# Shaping a minibinder for aminodeoxychorismate/anthranilate synthase component II

The target is aminodeoxychorismate/anthranilate synthase component II from a Bacteroidales bacterium.

Target sequence: MKVLLIDNNDSFTFNLLQLLRESGLCETVVIPYDEVTEQVIEKADRIIISPGPGIPDDFPNLERWILNFAAQKPFLGICLGLEAIAEAYGARLIQSGKVFHGITKSTRITAPDHPIFRGIPLNFRAGLYHSWILDEIHIPDCIEILARADDDIIMAIKHKKFNLTGLQFHPESIMTKHGSKMICNWLSE

Starting binder sequence: ETNREKFYRLLRKFKNETIDWEEPEDSESTLLFEEAEATMMGAGPGLSDEDFQKLVDILKKLGELHPDHKALADELIETLKEYYAEQ

Modelled complex:
Amino acid sequence: MKVLLIDNNDSFTFNLLQLLRESGLCETVVIPYDEVTEQVIEKADRIIISPGPGIPDDFPNLERWILNFAAQKPFLGICLGLEAIAEAYGARLIQSGKVFHGITKSTRITAPDHPIFRGIPLNFRAGLYHSWILDEIHIPDCIEILARADDDIIMAIKHKKFNLTGLQFHPESIMTKHGSKMICNWLSE
Amino acid sequence: ETNREKFYRLLRKFKNETIDWEEPEDSESTLLFEEAEATMMGAGPGLSDEDFQKLVDILKKLGELHPDHKALADELIETLKEYYAEQ
């Protein structure tokens, strides 16, 4: 199984690559955002969108690739990648009020039947490094919320029809105890 | 692999070799590993003198708490020094 990891200039991309390699479930190709083509996406079995600085508008091709390949390829979006998936389908971002640099939040799974959470405790700590969150008032009907922080911040989503999953937290962070298992679960579905 | 990337890889290795899944989330070692990651991530591309010293102190403490892994703590400190010198 071939996984394309789209690298949006993120400090954590290498850690995410290490989790993928340690899984033993895939061969991973890491390609910088500016070098990704649709031909490369077409050759991959699964797509991961890395975290990155800024907002999805700084990476306009993410929306186009998500929309063009949603029916054909599984996507997992991490942090910026969740935001790109959600915005592609009409969600809005709001600033969280301050930049989160390495905090943990208690996270509650609200959709325990989703494959990514197989064998994951219903409550777990997750590492956060983001400035932007989804605006709950503007969640489109095609998006399902999978998990929330204890202050109700949306922490995970899926598309109801297409195989698109997003995590607002960093599974590759030391702070996210079950992050490796979530990645293995996604690769195995 | 950059020195920043090497630091994160070694830090995760150190944690995984010394902290099992049954360790309390608020144990001294767990909190020190988390603080080390957060301090490095919060620094961005540059590392202030204050953050550098904080990271050295955390890694020395982790080496004291895990003496059978002191060599890994020392390697992390050397990697951090190399990264700091690039700034």
């Amino acid at each position: 199984m071939k996984v394309l990891l789209i690298d949006n200039n993120d400090s954590f991309t290498f850690n995410l690559l290490q989790l993928l390699r340690e899984s033993g479930l895939c061969e991973t190709v890491v390609i910088p955002y500016d070098e990704v083509t649709e031909q490369v996406i077409e050759k991959a079995d699964r797509i991961i969108i890395s975290p990155g600085p800024g907002i999805p508008d700084d990476f306009p091709n993410l929306e186009r690739w998500i929309l063009n390949f949603a029916a054909q390829k599984p996507f997992l979006g991490i942090c910026l990648g969740l935001e790109a998936i959600a915005e592609a389908y009409g969600a809005r971002l709001i600033q969280s009020g301050k930049v989160f640099h390495g905090i943990t939040k208690s996270t509650r799974i609200t959709a325990p039947d989703h494959p990514i959470f197989r064998g994951i405790p219903l409550n777990f700590r997750a590492g956060l490094y983001h400035s932007w969150i989804l605006d709950e008032i503007h969640i489109p009907d095609c998006i399902e919320i999978l998990a929330r922080a204890d202050d109700d911040i949306i922490m995970a989503i899926k598309h109801k029809k297409f195989n698109l999953t997003g995590l607002q937290f960093h599974p590759e962070s030391i702070m996210t105890k079950h992050g490796s298992k979530m990645i293995c679960n996604w690769l195995s579905e | 692999e950059t020195n920043r990337e090497k630091f994160y890889r070694l830090l995760r290795k150190f944690k995984n070799e010394t902290i099992d899944w049954e360790e309390p989330e608020d144990s001294e070692s767990t909190l020190l590993f988390e603080e080390a990651e957060a301090t490095m991530m919060g620094a961005g591309p540059g590392l202030s003198d204050e953050d550098f010293q904080k990271l050295v102190d955390i890694l020395k403490k982790l080496g004291e708490l895990h003496p059978d892994h002191k060599a890994l703590a020392d390697e992390l400190i050397e990697t951090l020094k190399e990264y700091y010198a690039e700034q």

All structures and effects described here are computed predictions, untested in the laboratory.

## The binder's helices and the loop between them

The first mutant combines W21Y and M41F. In the binder's loop, Trp21 hydrogen-bonds through its backbone to target Lys177, while Met41 in helix 2 rests against target Ser11, Phe12 and Tyr129. The pair ranks better and becomes the parent sequence, the best design so far, on which new mutants are built. Tyr21 keeps the backbone bond, lies against target Lys177 and His178, and hydrogen-bonds to the histidine. Phe41 meets the rings of target Phe12 and Tyr129, and binder Tyr8 gains contact with target Ser11 and Phe12. Either the polar bond or the aromatic packing could explain the gain.

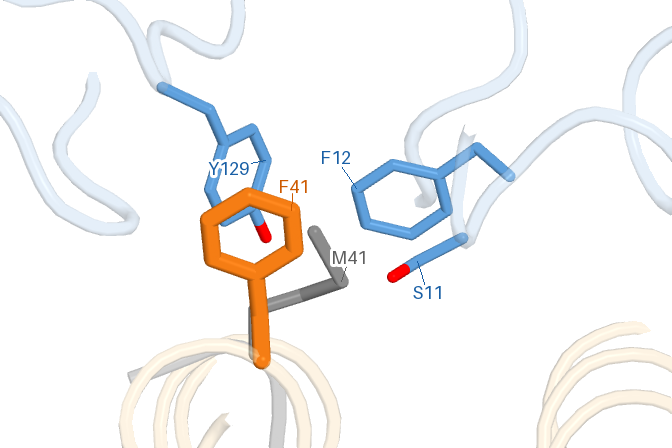
M41F beside target Ser11, Phe12 and Tyr129, with the old side chain in gray, the new one in orange and target residues in blue. Only one of the repeated predictions is pictured each time, with dashes for its possible hydrogen bonds; the text counts only contacts that most of the models share.

Next come E1L, at the binder's tip against target Phe14, and Y8M, which replaces the helix 1 tyrosine touching target Ser11 and Phe12. The predicted effect is negative, so the parent stays. Leu1 still reaches Phe14, but Met8 only grazes target Phe12 and Asn15, making the missing ring the likelier cause.

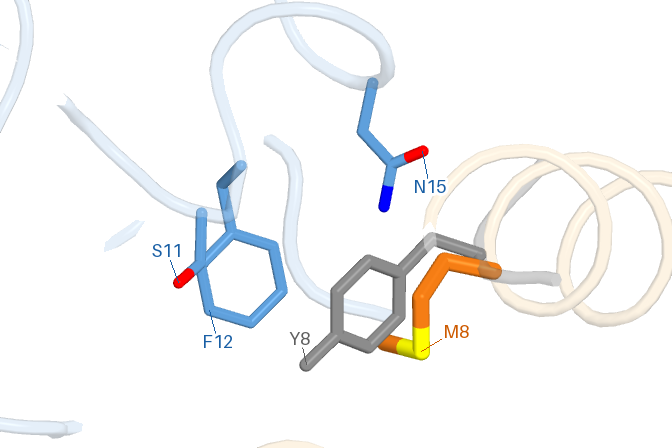
Y8M near target Ser11, Phe12 and Asn15.

K15V changes a helix 1 lysine that leans on target Ile174. This mutant ranks far better and is carried forward. Val15 touches both Ile174 and Met175 of the target, and the binder shifts its pose. Binder Arg4 now hydrogen-bonds to target Asn15, and binder Glu5 moves from target Phe14 to Gln18. A compact, nonpolar side chain probably suits this hydrophobic patch better than a long, charged one, letting the helix settle differently.

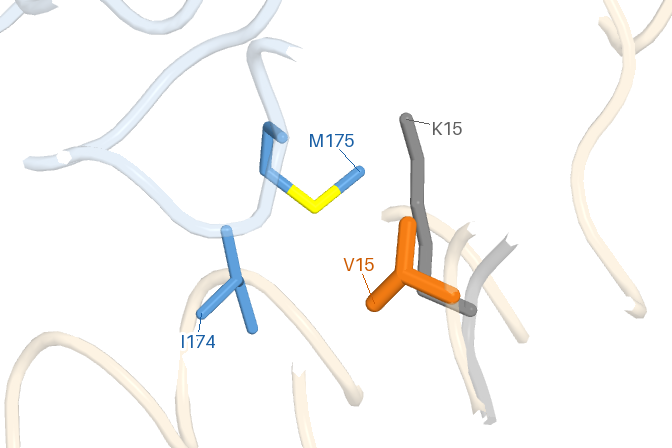
K15V with target Ile174 and Met175, the old binder overlaid on the new pose.

R4Y, E25L, A43G and S48T arrive together. Arg4 in helix 1 bonds to target Asn15, and loop residue Glu25 hydrogen-bonds to target Ser106 and touches Arg125. Ala43 and Ser48, in a later loop, make no lasting contact with the target. The combination ranks better, and all four changes enter the parent sequence. Tyr4 keeps the Asn15 bond and adds packing against target Phe14, Leu25 settles on target Thr104, and binder Thr30 gains a hydrogen bond to target Arg125. Added nonpolar contact may help, though no single change can take the credit.

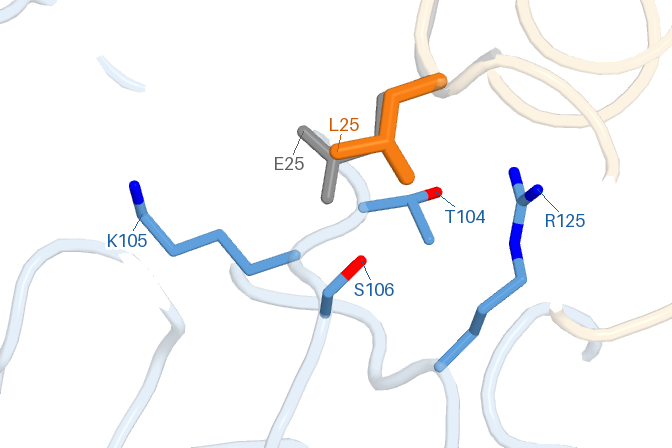
E25L among target Thr104, Lys105, Ser106 and Arg125.

## Around target Arg125 and Lys177

Y21F is paired with A38K. By now the binder's Tyr21 lies across target Ser106, Asn123, Phe124 and Arg125, while Ala38 in helix 2 just brushes target Tyr129. The ranking is about the same, and neither change is kept. Phe21 covers the same residues, suggesting that the hydroxyl is dispensable. Lys38 reaches target His101, while binder Thr30 loses its bond to Arg125.

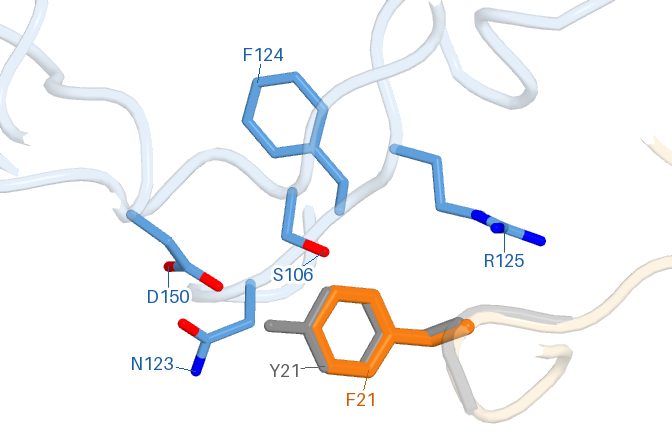
Y21F with target Ser106, Asn123, Phe124, Arg125 and Asp150.

N16Y replaces a helix 1 asparagine that sits against target Lys177. The predicted effect is neutral, leaving the parent as it is. Tyr16 keeps that contact and adds a backbone hydrogen bond to the lysine. The contacts do not explain why this brings no gain.

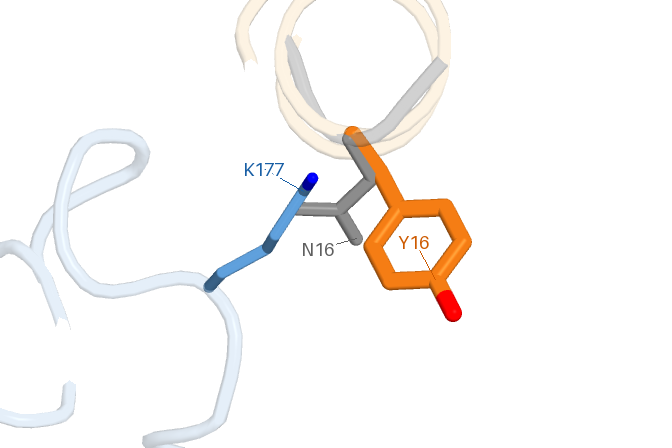
N16Y next to target Lys177.

The next mutant carries D20V and F33I. Loop residue Asp20 hardly reaches target Arg125, whereas Phe33 in helix 2 covers target Ile174 and Met175. It ranks worse and is dropped. Val20 has no stable contact, Ile33 retains only Ile174, and binder Val15 also loses Met175. Thinner coverage of the hydrophobic patch is a plausible cause, although binder Glu23 also loses a backbone bond to Arg125.

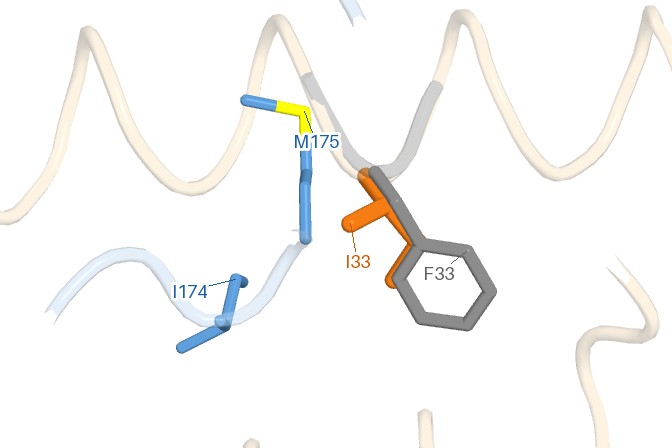
F33I beside target Ile174 and Met175.

## Along the target helix and the segment around Ile174

Y8F removes the hydroxyl from binder Tyr8, which now nestles among target Asn15, Gln18, Leu19 and Ile174 and hydrogen-bonds to the backbone of Glu172. The predicted effect is negative, and tyrosine stays. Phe8 loses that bond along with the Gln18 and Leu19 contacts. Binder Arg12 turns to the target backbone at Glu172 and Ser173, giving up Leu19 and its salt bridge to target Glu22. The hydroxyl seems to hold both the ring and its neighbor in position.

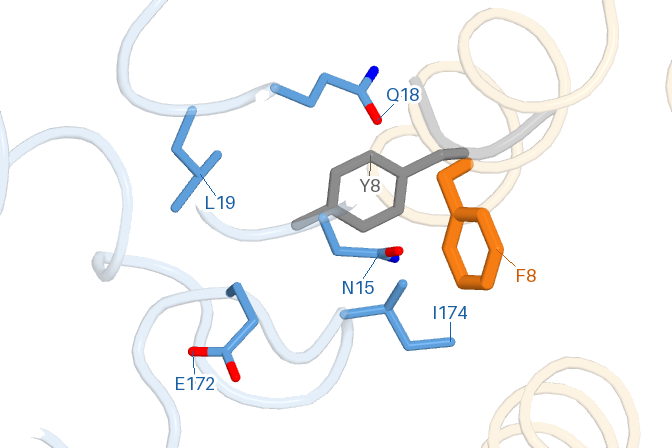
Y8F among target Asn15, Gln18, Leu19, Glu172 and Ile174.

E5H, R12Y, D20W and E34N span both binder helices and the loop. Glu5 contacts target Gln18, Arg12 touches target Leu19 and Ile174 and pairs with Glu22, and Asp20 skims target Arg125. Glu34 lies against target Ile103 and Met175 and bonds to the side chain and backbone of Thr104. The mutant ranks far worse and is discarded. His5 gains a hydrogen bond to Glu22, but Tyr12 keeps only Ile174, and Trp20 remains marginal. The shorter Asn34 loses Met175 and the Thr104 backbone bond. The lost salt bridge and reduced reach may both contribute.

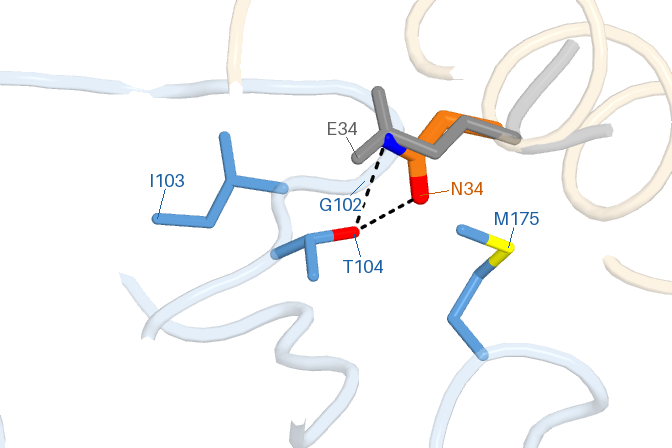
E34N with target Gly102, Ile103, Thr104 and Met175.

Another mutant joins E5N, P24N, E37D and F41M. Binder Glu5 sits on target Gln18, and loop residue Pro24 grazes target Arg125. In helix 2, Glu37 hydrogen-bonds to target Tyr129, Ser173 and the Ile174 backbone, while Phe41 touches target Phe12 and Asn15. This set ranks worse and is not kept. Asn5 and Asp37 preserve the old bonds, Asn24 has no steady partner, and Met41 trades Asn15 for Tyr129. Elsewhere, binder Phe33 loses Ile174 and binder Gly42 loses its backbone bond to target Ser11. The shorter acid or the missing ring may reseat helix 2.

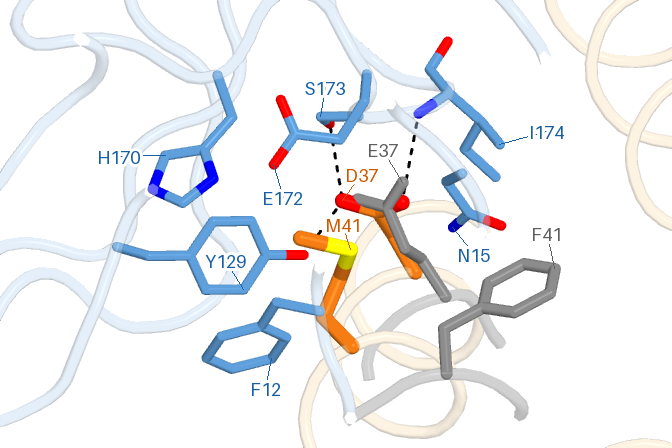
E37D and F41M with target Phe12, Asn15, Tyr129, Ser173 and Ile174.

Y8T, D20W, E23D and F33I are tried as a group. Binder Tyr8 links the target helix to Glu172, and Phe33 covers target Ile174 and Met175. In the loop, Asp20 brushes target Arg125 and Glu23 bonds to it through its backbone. The predicted effect is strongly negative, so the parent stands. Asp23 and Ile33 keep the old contacts, and Trp20 spreads over target Arg125, Met175 and Lys177. Thr8, however, scarcely reaches the target, and binder Arg12 loses its salt bridge. New loop contacts apparently cannot offset the losses along helix 1.

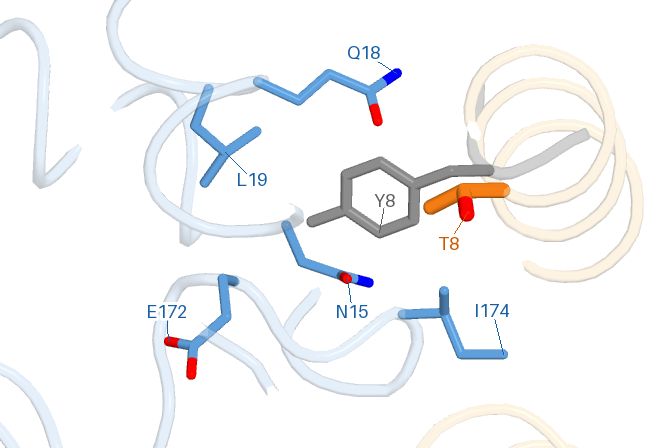
Y8T among target Asn15, Gln18, Leu19, Glu172 and Ile174.

E5R and Y8H both alter helix 1, where Glu5 meets target Gln18 and Tyr8 fills the space between the target helix and Ile174. Far worse than the parent, this mutant is set aside. Arg5 keeps the Gln18 contacts. His8 bonds to Gln18 and the target's Glu172 backbone, but no longer touches Leu19 or Ile174. Although the arginine's charge could also matter, this suggests that position 8 needs hydrophobic reach as well as a hydrogen bond.

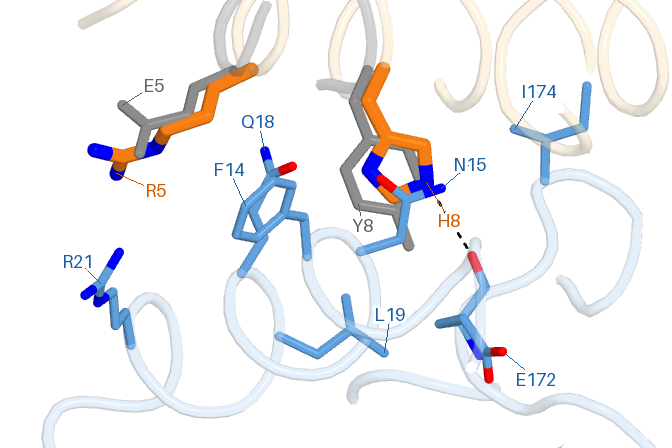
Y8H and E5R with target Asn15, Gln18, Leu19, Glu172 and Ile174.

## The target strands, Tyr129 and Phe12

Y21E puts an acid in place of the loop tyrosine lying across target Ser106, Asn123, Phe124 and Arg125. The ranking hardly moves, and the parent keeps Tyr21. Glu21 touches only Phe124, so the ring's broad footprint appears to contribute little in this pose.

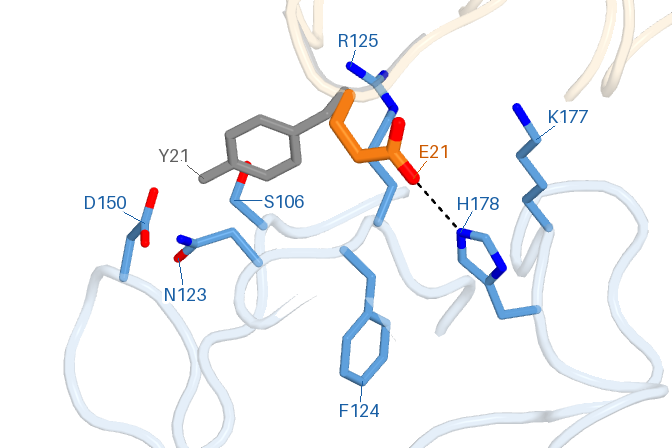
Y21E near target Ser106, Asn123, Phe124 and Arg125.

D20L and E37T change the loop aspartate at the edge of target Arg125 and the helix 2 glutamate bonded to target Tyr129, Ser173 and the Ile174 backbone. The pair ranks far worse and is left behind. Leu20 stays peripheral, while Thr37 touches Tyr129 and Ile174 without any of those hydrogen bonds. Their loss is the likely cause: a carboxylate can accept bonds from several donors at once, which a short threonine cannot match.

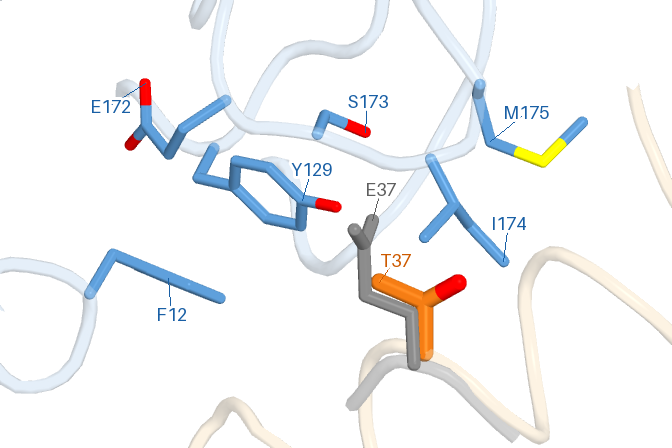
E37T with target Phe12, Tyr129, Ser173 and Ile174.

Y8E, V15T, E23D and E34R come next. Binder Tyr8 sits against the target helix, Val15 covers target Ile174 and Met175, Glu23 bonds to target Arg125, and Glu34 bonds to target Thr104. The predicted effect is strongly negative, and nothing is carried forward. The binder cannot be placed reliably on the target, so there are no new contacts to interpret. Added polarity at hydrophobic sites and the charge reversal at position 34 are possible causes.

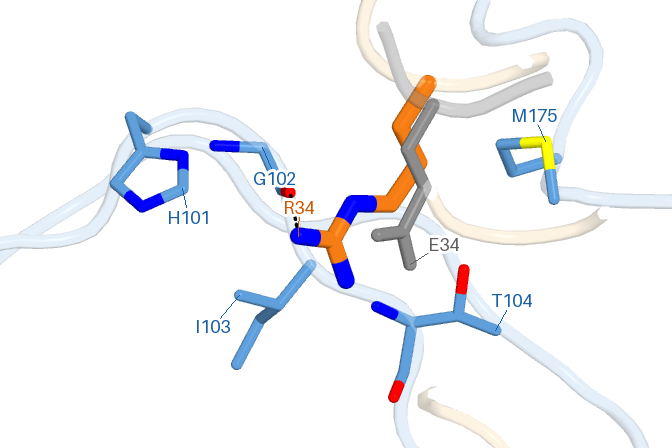
E34R with target His101, Gly102, Ile103, Thr104 and Met175.

F41L replaces the helix 2 ring resting on target Phe12 and Asn15. It ranks worse, so phenylalanine remains. Leu41 touches target Ser11 and Phe12 but not Asn15. On helix 1, Tyr4 loses target Phe14, and Tyr8 loses target Gln18 and Leu19 while gaining a bond to Asn15. The aromatic ring probably fits Phe12 better and helps seat the neighboring helix.

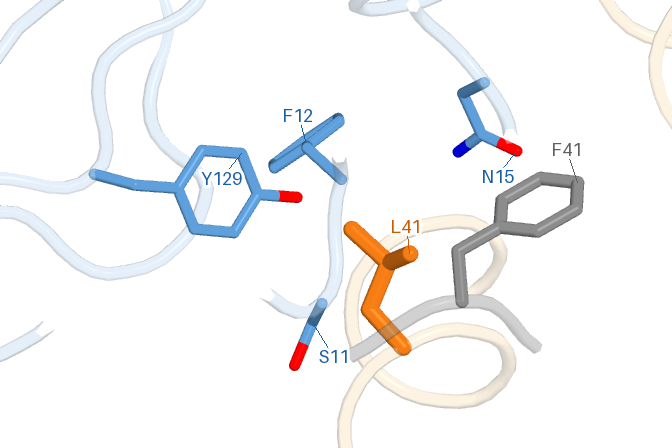
F41L beside target Ser11, Phe12, Asn15 and Tyr129.

E23Q removes the charge from the loop residue whose backbone bonds to target Arg125. The mutant ranks level with the parent and is not adopted. Gln23 keeps the bond, as expected of a contact made by the main chain. Around Arg125, binder Tyr21 and Leu25 gain contacts while Thr30 loses its bond, suggesting that several arrangements serve about equally well.

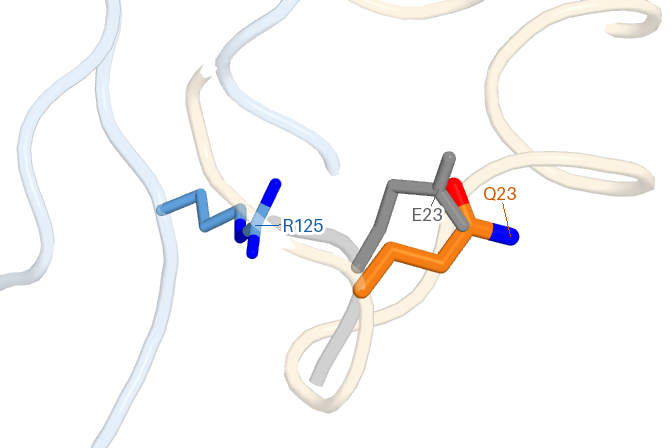
E23Q next to target Arg125.

## The whole interface

The best design carries R4Y, K15V, W21Y, E25L, M41F, A43G and S48T. It ranks far better than the starting binder, and its interface is predicted with confidence.

Final binder sequence: ETNYEKFYRLLRKFVNETIDYEEPLDSESTLLFEEAEATMFGGGPGLTDEDFQKLVDILKKLGELHPDHKALADELIETLKEYYAEQ

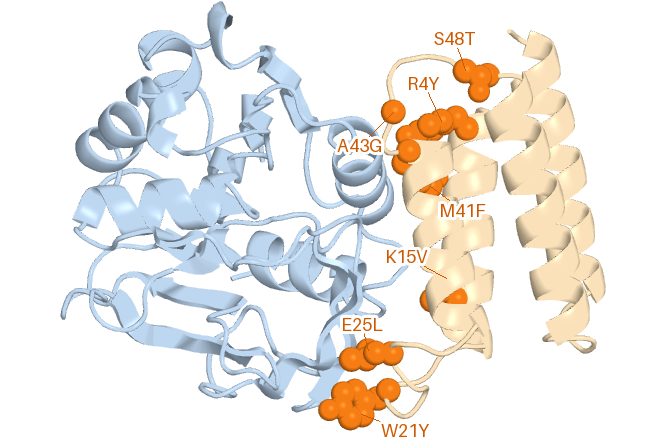
The final complex, with the target in pale blue, the binder in pale orange and side chains that differ from the start as orange spheres.

The predictions favor a binder that covers target Ile174 and Met175 with nonpolar side chains. A compact valine at binder position 15 is the clearest gain, and Phe33 probably supports it. They also favor tyrosine at position 8, which combines packing against the target helix with a bond to the Glu172 backbone, and phenylalanine at position 41 against target Phe12.

With less certainty, because the changes came in groups, they favor Tyr4 and Leu25 and the retention of the binder's long charged anchors: Arg12 for target Glu22, Glu34 for target Thr104, and Glu37 for target Tyr129, Ser173 and the Ile174 backbone. Binder positions 16, 21, 23 and 38 appear more tolerant in the final pose. The changes to avoid are those that shrink the aromatic residues on the helices, remove the Tyr8 hydroxyl, shorten the acidic anchors or put lysine back at position 15.